# Mutating a nanobody against a Thermococcaceae nucleotidyltransferase

The target is a nucleotidyltransferase from Thermococcaceae.

Target sequence: MKEEIVKRILEVYGDNVLSIVFYGGHLKGLIDEIDVLVILREHEDPVKVNRLAEFITKVKDPVERELGIKLAFELYTLEEMENFHASLLDILKCHEVAYDPEGYFRRLAEEVRDPYKNLKRMKYLTTIEVVRG

Starting nanobody, numbered sequentially along its chain: QVQLQESGGGLVQAGGSLRLSCAAAGRTFSINGIGWFRQAPGKEREFVGTMSWSGGSTYYADSVKGRFIISRDNAKNTVYLQMNSLKPEDTAVYYCAALVRTVSGSYEFGYWGQGTQVTVSS

In silico complex, binder last:
């Protein structure tokens, strides 16, 4: 199932795909929804709506039809990754890397490990509840 | 919370033209773009094209590029699909759909019109 999703993404985007990462729904027990993060090296169309429409029509819709699942997604280019995205913090905490041949996502996860430690310090807010800081 | 209504379908000869309308109502500020889709009998629904809600940029399927033009009347919250050089294979029910952000923060075409029939005779 996830392998077929990865194959479809690679068929559509080819070498432009930097990373494919699963997160969210099914990892949290929402068994009929799969969440995928796709990071592309660059965008062929500068208009975000057009890139979303391309992913929905060439990846999401065919996958949902063929596999009988619900597919939610986040789609970013490297340029867009330079901006802060709150959703990435949650993804970096709990994920399954499916495609990352250059290690981009894995390095990103190491770089923001401090939010994990600040989420252990947000455990810190949790820790304020139960422990000593 | 978005309502869409297509109109303008009908019977047209091959080589002719037809303009469809998609009127949007409700929480239209939540719309990121309007997509056009079509479905012929016994076939899966096919993407035709999209227009971004702000800025008006368009993106088309290869099968209609150069023949179909999406436009918008900003005053009326209405998006149009101008279909030129029509072929019998363009025969389908045409739908408009609103691209919206989901509760989970993803995107989908989440609101659909009822559809309008376009029949192209040879």
């Amino acid at each position: 199932m996830k392998e077929e999703i990865v194959k479809r993404i690679l068929e559509v985007y080819g070498d432009n795909v930097l990373s494919i990462v699963f997160y969210g729904g099914h990892l949290k027990g929402l068994i009929d929804e799969i969440d995928v993060l796709v990071i592309l090296r660059e965008h062929e169309d500068p208009v975000k709506v057009n890139r979303l429409a391309e992913f929905i029509t060439k990846v999401k819709d065919p996958v949902e039809r063929e596999l009988g699942i619900k597919l939610a997604f986040e789609l970013y280019t490297l340029e867009e990754m330079e901006n802060f995205h709150a959703s990435l913090l949650d993804i970096l905490k709990c994920h399954e890397v499916a495609y990352d041949p250059e290690g981009y996502f894995r390095r990103l996860a190491e770089e923001v490990r401090d939010p994990y430690k600040n989420l252990k310090r947000m455990k810190y807010l949790t820790t304020i509840e139960v422990v000593r800081g | 919370q978005v309502q869409l209504q297509e109109s303008g379908g009908g019977l047209v000869q091959a080589g002719g033209s037809l303009r469809l309308s998609c009127a949007a109502a409700g929480r239209t500020f939540s719309i990121n773009g309007i997509g056009w889709f079509r479905q012929a009998p016994g076939k899966e629904r096919e993407f035709v094209g999209t227009m971004s809600w702000s800025g008006g940029s368009t993106y088309y399927a290869d099968s209609v590029k150069g023949r179909f033009i999406i436009s918008r009347d900003n005053a009326k919250n209405t998006v149009y699909l101008q279909m030129n050089s029509l072929k019998p294979e363009d025969t389908a029910v045409y739908y408009c759909a609103a691209l919206v952000r989901t509760v989970s923060g993803s995107y989908e075409f989440g609101y659909w019109g009822q559809g309008t029939q376009v029949t192209v005779s040879s």

All structures and binding outcomes described here are computed, not measured.

## The CDR3 loop

Q: The nanobody's Glu108 only grazes Ile56 and Lys60 on the target's helical face. If we mutate glutamate 108 to aspartate, do we lose affinity?

A: No, we are predicted to gain it, and this candidate becomes the working design. Asp108 rests against Lys60 and forms a salt bridge with it. Aspartate is one carbon shorter than glutamate, which probably places its charge better beside the lysine, enough to outweigh the nearby negative charge of the target's Asp61.

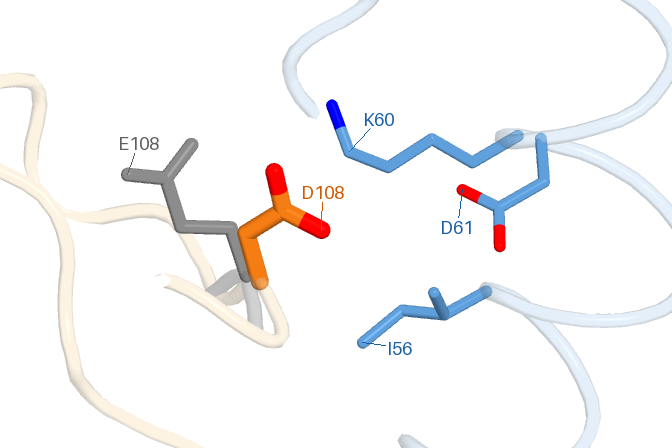
Glutamate 108 (gray) to aspartate (orange), with the target's Ile56, Lys60 and Asp61 in blue. The close-ups each come from a single predicted structure, whose polar contacts are dashed; only those that persist from model to model count as bonds in the text.

Q: The nanobody's Ser106 sits against Ala72 in a target strand and hydrogen bonds to the backbone of Phe73. Is binding tighter or looser after mutating serine 106 to methionine?

A: Much looser, in the model. Met106 still touches Ala72, but the hydrogen bond is gone. A long hydrophobic side chain apparently cannot stand in for a small hydroxyl beside the strand.

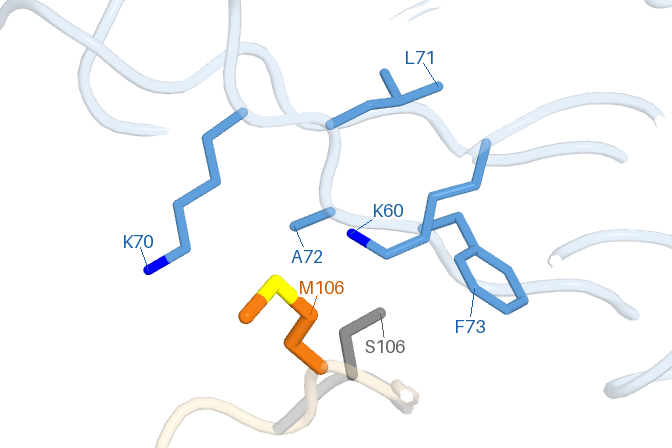
Serine 106 to methionine, near the target's Leu71, Ala72 and Phe73.

Q: Next along the loop, Tyr107 leans on the target's Leu52. What does mutating tyrosine 107 to arginine do to the strength of the complex?

A: It is predicted to weaken it greatly. The candidate has no reliable bound arrangement, so its contacts cannot be read. A flexible, charged side chain is probably a poor substitute for a flat ring against leucine.

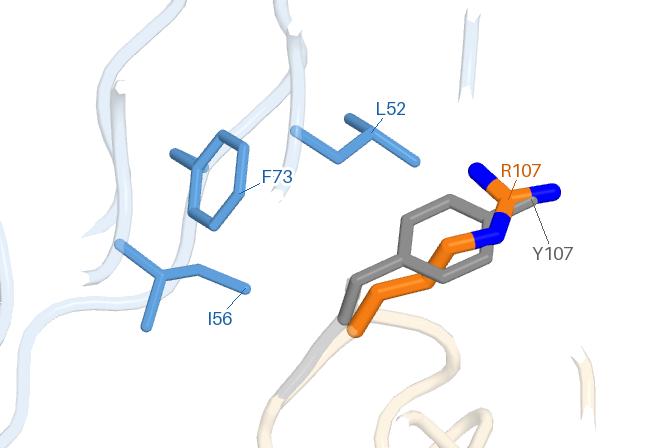
Tyrosine 107 to arginine, with the target's Leu52, Ile56 and Phe73.

Q: The working design's Asp108 pairs with the target's Lys60, close to Asp61. Should mutating aspartate 108 to tyrosine be avoided?

A: Yes, predicted binding drops sharply, and the nanobody's placement becomes uncertain. Tyrosine removes the charge that complements Lys60 and adds a bulky ring, and either could contribute.

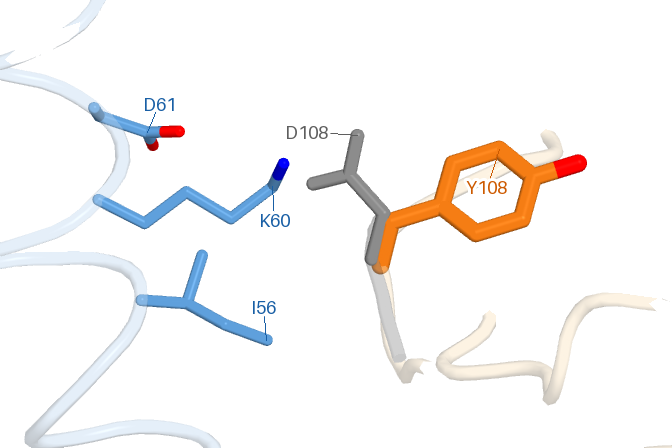
Aspartate 108 to tyrosine, beside the target's Ile56, Lys60 and Asp61.

Q: Val103, also in CDR3, makes no consistent contact with the target. If we mutate valine 103 to serine, do we lose affinity?

A: No, computed affinity stays about the same. Ser103 finds no steady partner either, which likely explains why a polar group makes so little difference here. The working design keeps valine.

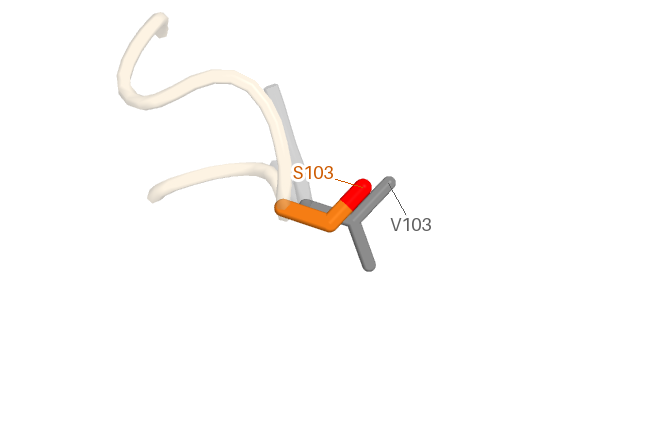
Valine 103 to serine, with no target residue close enough to be drawn.

Q: The nanobody's Ser106 touches the target's Ala72 and bonds to the Phe73 backbone. Should we expect tighter or looser binding after mutating serine 106 to arginine?

A: Far looser, by prediction, with no trustworthy placement on the target. Arginine can donate hydrogen bonds, but from the end of a long side chain. The site seems to need its polar group close to the nanobody's own backbone.

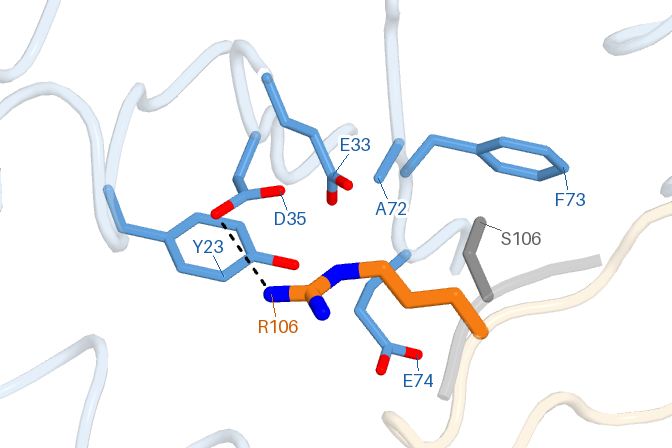
Serine 106 to arginine, with target residues including Glu33, Ala72, Phe73 and Glu74.

## The three loops around the helical face

Q: Ser52 in CDR2 rests on the target's Val49, while Leu99 in CDR3 brushes Val49, Leu52 and Ile56. What does mutating serine 52 to arginine and leucine 99 to glycine do to the complex?

A: It weakens it severely in the model, leaving the binding mode unresolved. Arginine may crowd Val49, while glycine removes a hydrophobic side chain and may loosen the loop. Because the mutations come together, neither can be singled out.

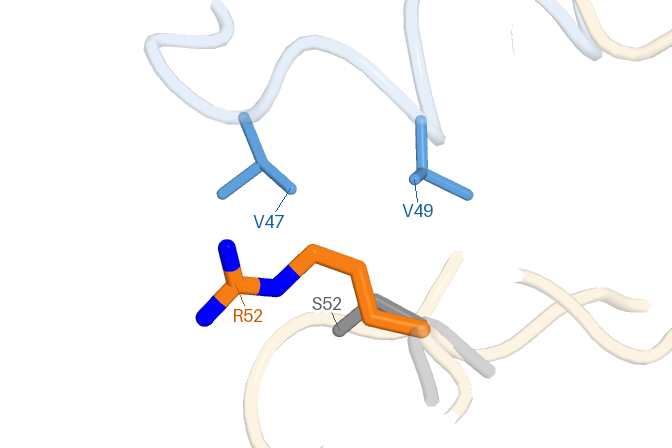
Serine 52 to arginine, overlaid on the working design's pose near the target's Val47 and Val49.

Q: Asn32 in CDR1 lightly touches the target's Val49, and Phe109 in CDR3 lies against Ile56. Should mutating asparagine 32 to leucine together with phenylalanine 109 to asparagine be avoided?

A: Yes, binding is expected to fall steeply, and no dependable complex emerges. Replacing an aromatic ring with a small polar amide beside Ile56 is a plausible cause, though this pair does not isolate it.

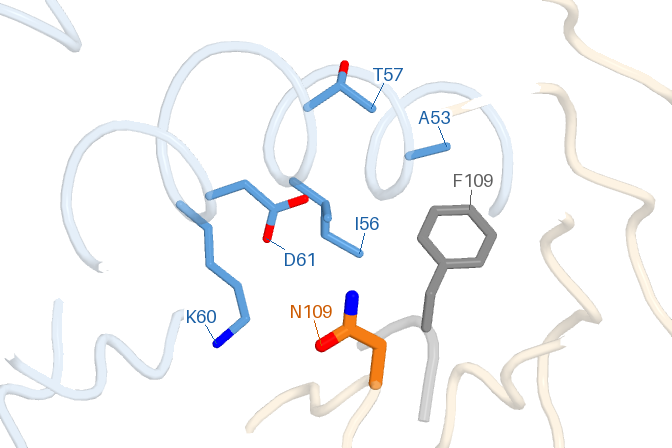
Phenylalanine 109 to asparagine, with target residues including Ile56, Thr57 and Lys60.

Q: The ring of the nanobody's Tyr107 meets the target's Leu52. If we mutate tyrosine 107 to isoleucine, do we lose affinity?

A: Yes, predicted affinity falls a long way, and the model cannot settle on a pose. Hydrophobicity alone is evidently not enough. Short, branched isoleucine probably lacks the reach and flat surface of tyrosine.

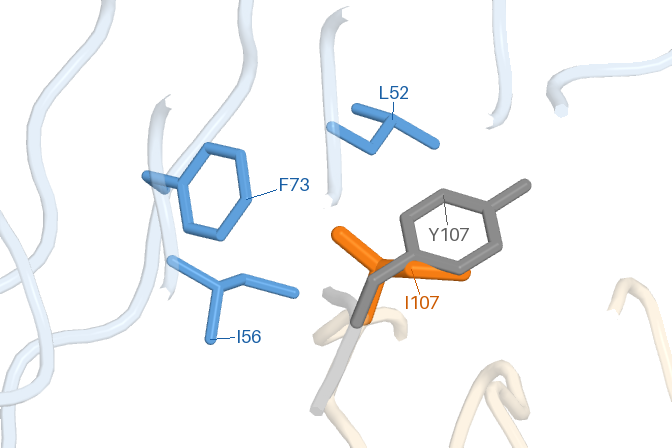
Tyrosine 107 to isoleucine, facing the target's Leu52, Ile56 and Phe73.

Q: The nanobody's Leu99 skims the target's Val49, Leu52 and Ile56, and Tyr107 presses on Leu52. Is binding tighter or looser after mutating leucine 99 to methionine and tyrosine 107 to serine?

A: Much looser, as computed, with no convincing bound structure. Losing the ring is the likelier cause, since both single mutations of Tyr107 so far also cost a great deal, but a share for methionine cannot be excluded.

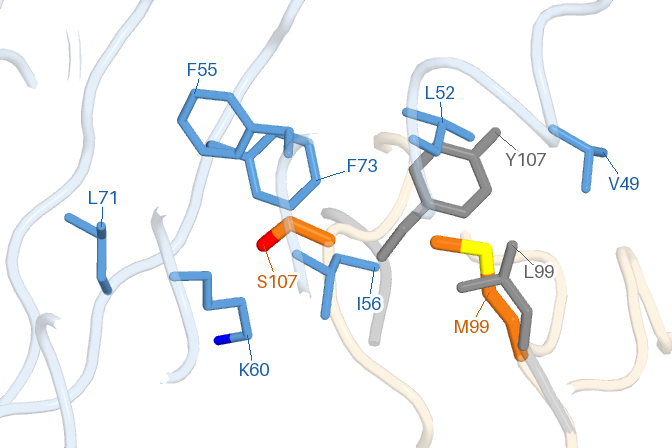
Leucine 99 to methionine and tyrosine 107 to serine, overlaid on the working design's pose near the target's Val49, Leu52, Ile56 and Phe73.

Q: In the working design, Thr58 of CDR2 makes only slight contact with the target's Asn50. What does mutating threonine 58 to tyrosine do to the strength of the complex?

A: It weakens it, according to the prediction. Yet Tyr58 makes a backbone hydrogen bond to Asn50, and the nanobody's Thr50 also settles against that residue. These contacts do not explain the loss, a reminder that added contacts need not make a better design.

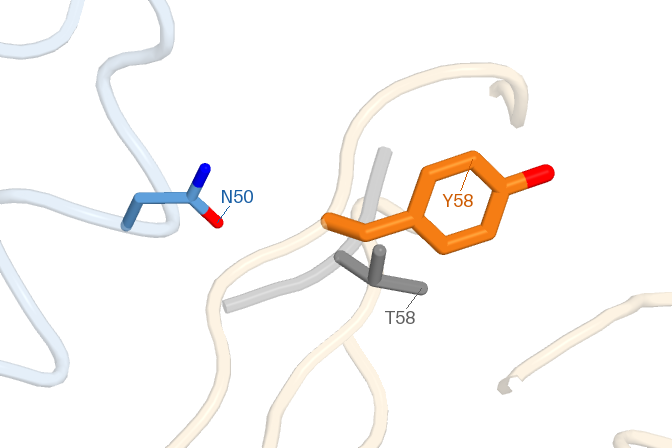
Threonine 58 to tyrosine, beside the target's Asn50.

## CDR3 beside the target's strand

Q: The nanobody's Ser106 contacts the target's Ala72 and the backbone of Phe73. Should mutating serine 106 to phenylalanine be avoided?

A: Yes, modelled binding drops heavily. Phe106 keeps the Ala72 contact, and the nanobody's Arg101 gains a salt bridge with the target's Glu74, but the bond to Phe73 disappears. As with methionine, losing the hydroxyl and adding bulk probably costs more than other contacts repay.

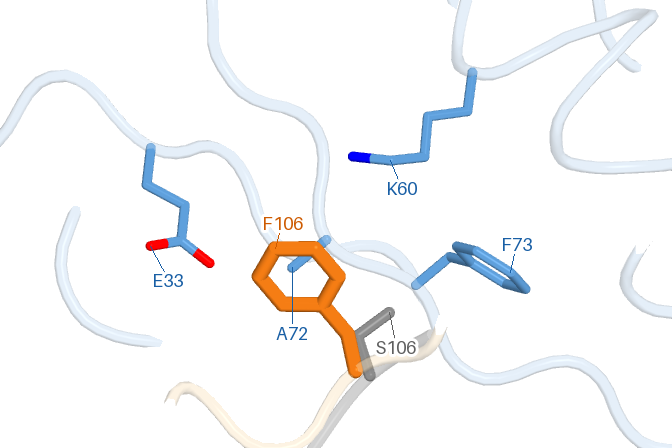
Serine 106 to phenylalanine, with the target's Glu33, Lys60, Ala72 and Phe73.

Q: Its neighbor Tyr107 lies against the target's Leu52. If we mutate tyrosine 107 to glutamate, do we lose affinity?

A: Yes, a large loss is predicted, and the docking is too uncertain to interpret. A carboxylate is ill suited to a leucine surface. With positive, negative and aliphatic replacements all faring badly, the common factor appears to be the missing aromatic side chain.

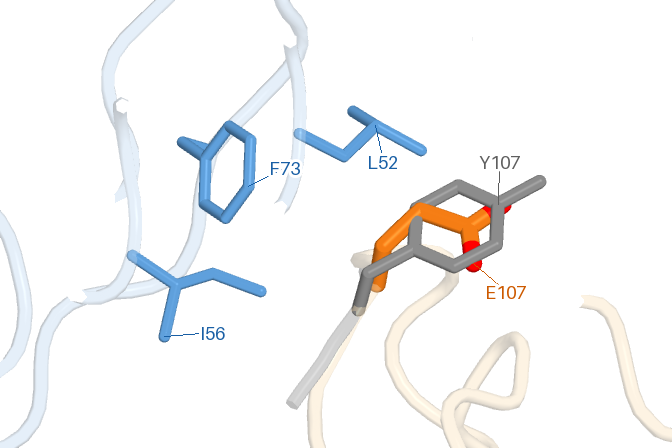
Tyrosine 107 to glutamate, near the target's Leu52, Ile56 and Phe73.

## The bases of CDR2 and CDR3

Q: Thr50 in CDR2 grazes the target's Asn50 and Ala53, while Ser106 touches Ala72 and bonds to Phe73. Is binding tighter or looser after mutating threonine 50 to phenylalanine and serine 106 to tryptophan?

A: Far looser in the prediction, which offers no credible pose. Tryptophan fits the pattern of larger residues faring poorly at position 106. That could account for the whole loss, so we learn little about Phe50.

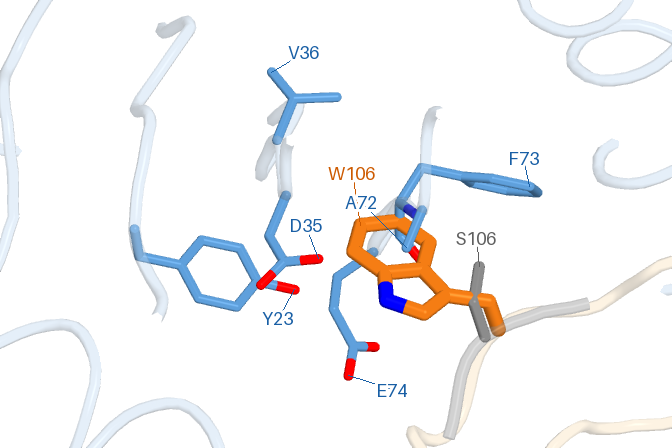
Serine 106 to tryptophan, overlaid on the working design's pose near target residues including Ala72, Phe73 and Glu74.

Q: Tyr59 in CDR2 lies across the target's Asn50 and Glu54, and Leu99 sits lightly by Val49, Leu52 and Ile56. What does mutating tyrosine 59 to serine and leucine 99 to lysine do to the complex?

A: It is expected to weaken it drastically, and the nanobody no longer has a clear position. Serine gives up a broad contact surface, while lysine brings a charge toward hydrophobic residues. Either or both could be responsible.

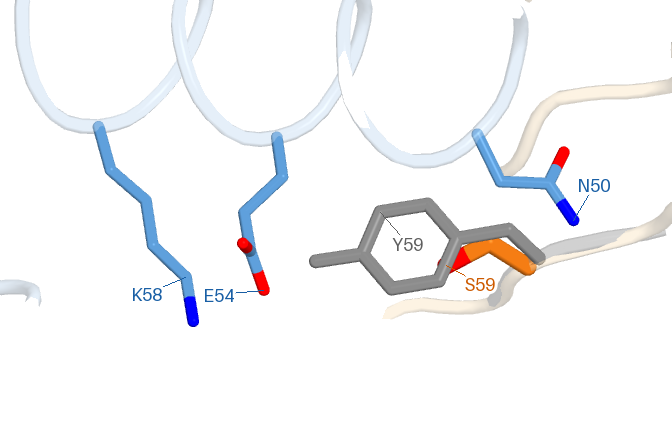
Tyrosine 59 to serine, overlaid on the working design's pose with the target's Asn50, Glu54 and Lys58.

Q: The nanobody's Leu99 is just within reach of the target's Val49, Leu52 and Ile56, and Asp108 forms a salt bridge with Lys60. Should mutating leucine 99 to methionine with aspartate 108 to serine be avoided?

A: Yes, computed binding drops. Met99 nestles against Val49, Leu52, Ala53 and Ile56, and the nanobody's Thr58 gains a backbone hydrogen bond to Asn50. Ser108, however, only brushes Ile56 and Lys60. The lost charge pairing may outweigh the fuller packing, although methionine's own effect remains unknown.

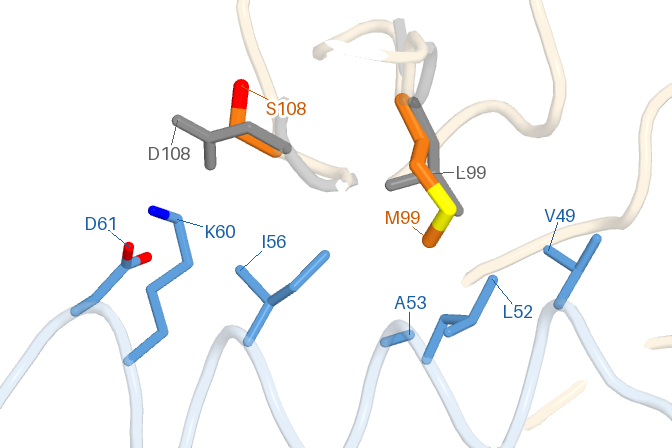
Leucine 99 to methionine and aspartate 108 to serine, with target residues including Val49, Leu52, Ile56 and Lys60.

## The CDR1 loop

Q: The nanobody's Asn32 and Gly33 each make glancing contact with the target's Val49. If we mutate asparagine 32 to leucine and glycine 33 to alanine, do we lose affinity?

A: No, we gain predicted affinity, and both mutations enter the working design. Leu32 and Ala33 still only skim Val49, but the nanobody's Tyr107 now also meets the target's Phe73. The pair may steady CDR1 and help seat CDR3, though neither mutation can be credited alone. Leu32's presence here also suggests that the earlier loss with Asn109 owed more to removing the phenylalanine.

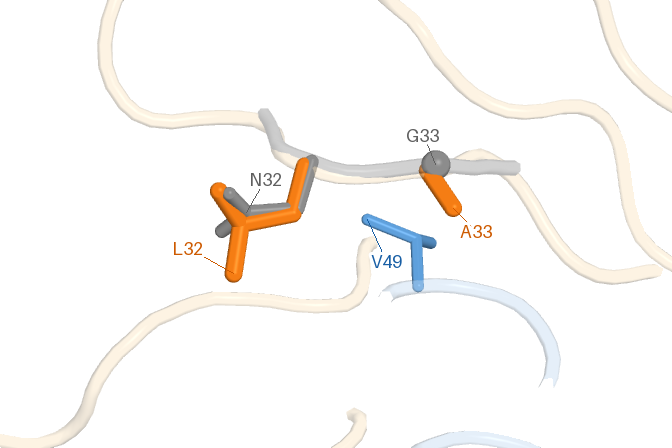
Asparagine 32 to leucine and glycine 33 to alanine, beside the target's Val49.

## The whole interface

This working design is the best overall, carrying glutamate 108 to aspartate, asparagine 32 to leucine and glycine 33 to alanine. It is predicted to bind far better than the starting nanobody, with a confidently modelled interface.

Final sequence: QVQLQESGGGLVQAGGSLRLSCAAAGRTFSILAIGWFRQAPGKEREFVGTMSWSGGSTYYADSVKGRFIISRDNAKNTVYLQMNSLKPEDTAVYYCAALVRTVSGSYDFGYWGQGTQVTVSS

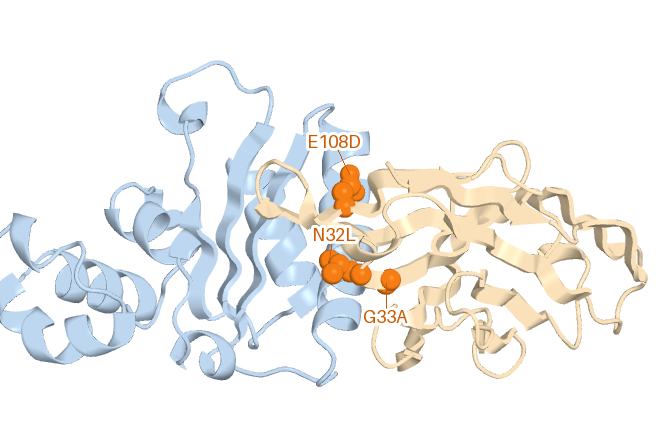
The final complex, with the target in pale blue, the nanobody in pale orange and the side chains that differ from the start as orange spheres.

The predictions favor a binder whose CDR3 spans the target's helical face and neighboring strand. Position 106 suits a small serine that can bond to the Phe73 backbone, and position 107 a tyrosine against Leu52 and Phe73. Position 108 favors a short acidic side chain against Lys60, although the salt bridge itself is not seen in the final model. Phe109 covers the target's Ile56 and seems worth keeping, on the evidence of one paired mutation.

In CDR2, Ser52 meets the target's Val49, Ser57 touches Val47 and hydrogen bonds to Asn50, and Tyr59 covers Asn50 and Glu54. The framework adds Phe37 and Phe47 against the target's Thr57, and a salt bridge from Glu44 to Arg65. None of these is mutated alone, so their individual value is uncertain. In CDR1, the predictions favor the nonpolar pair Leu32 and Ala33 near the target's Val49, while position 103 in CDR3 accepts valine or serine.

They argue against bulk at nanobody position 106, nonaromatic residues at 107, giving up the negative charge at 108, and tyrosine at 58. New contacts elsewhere never make up for losing the serine's hydrogen bond or the aspartate beside the target's Lys60 in these models.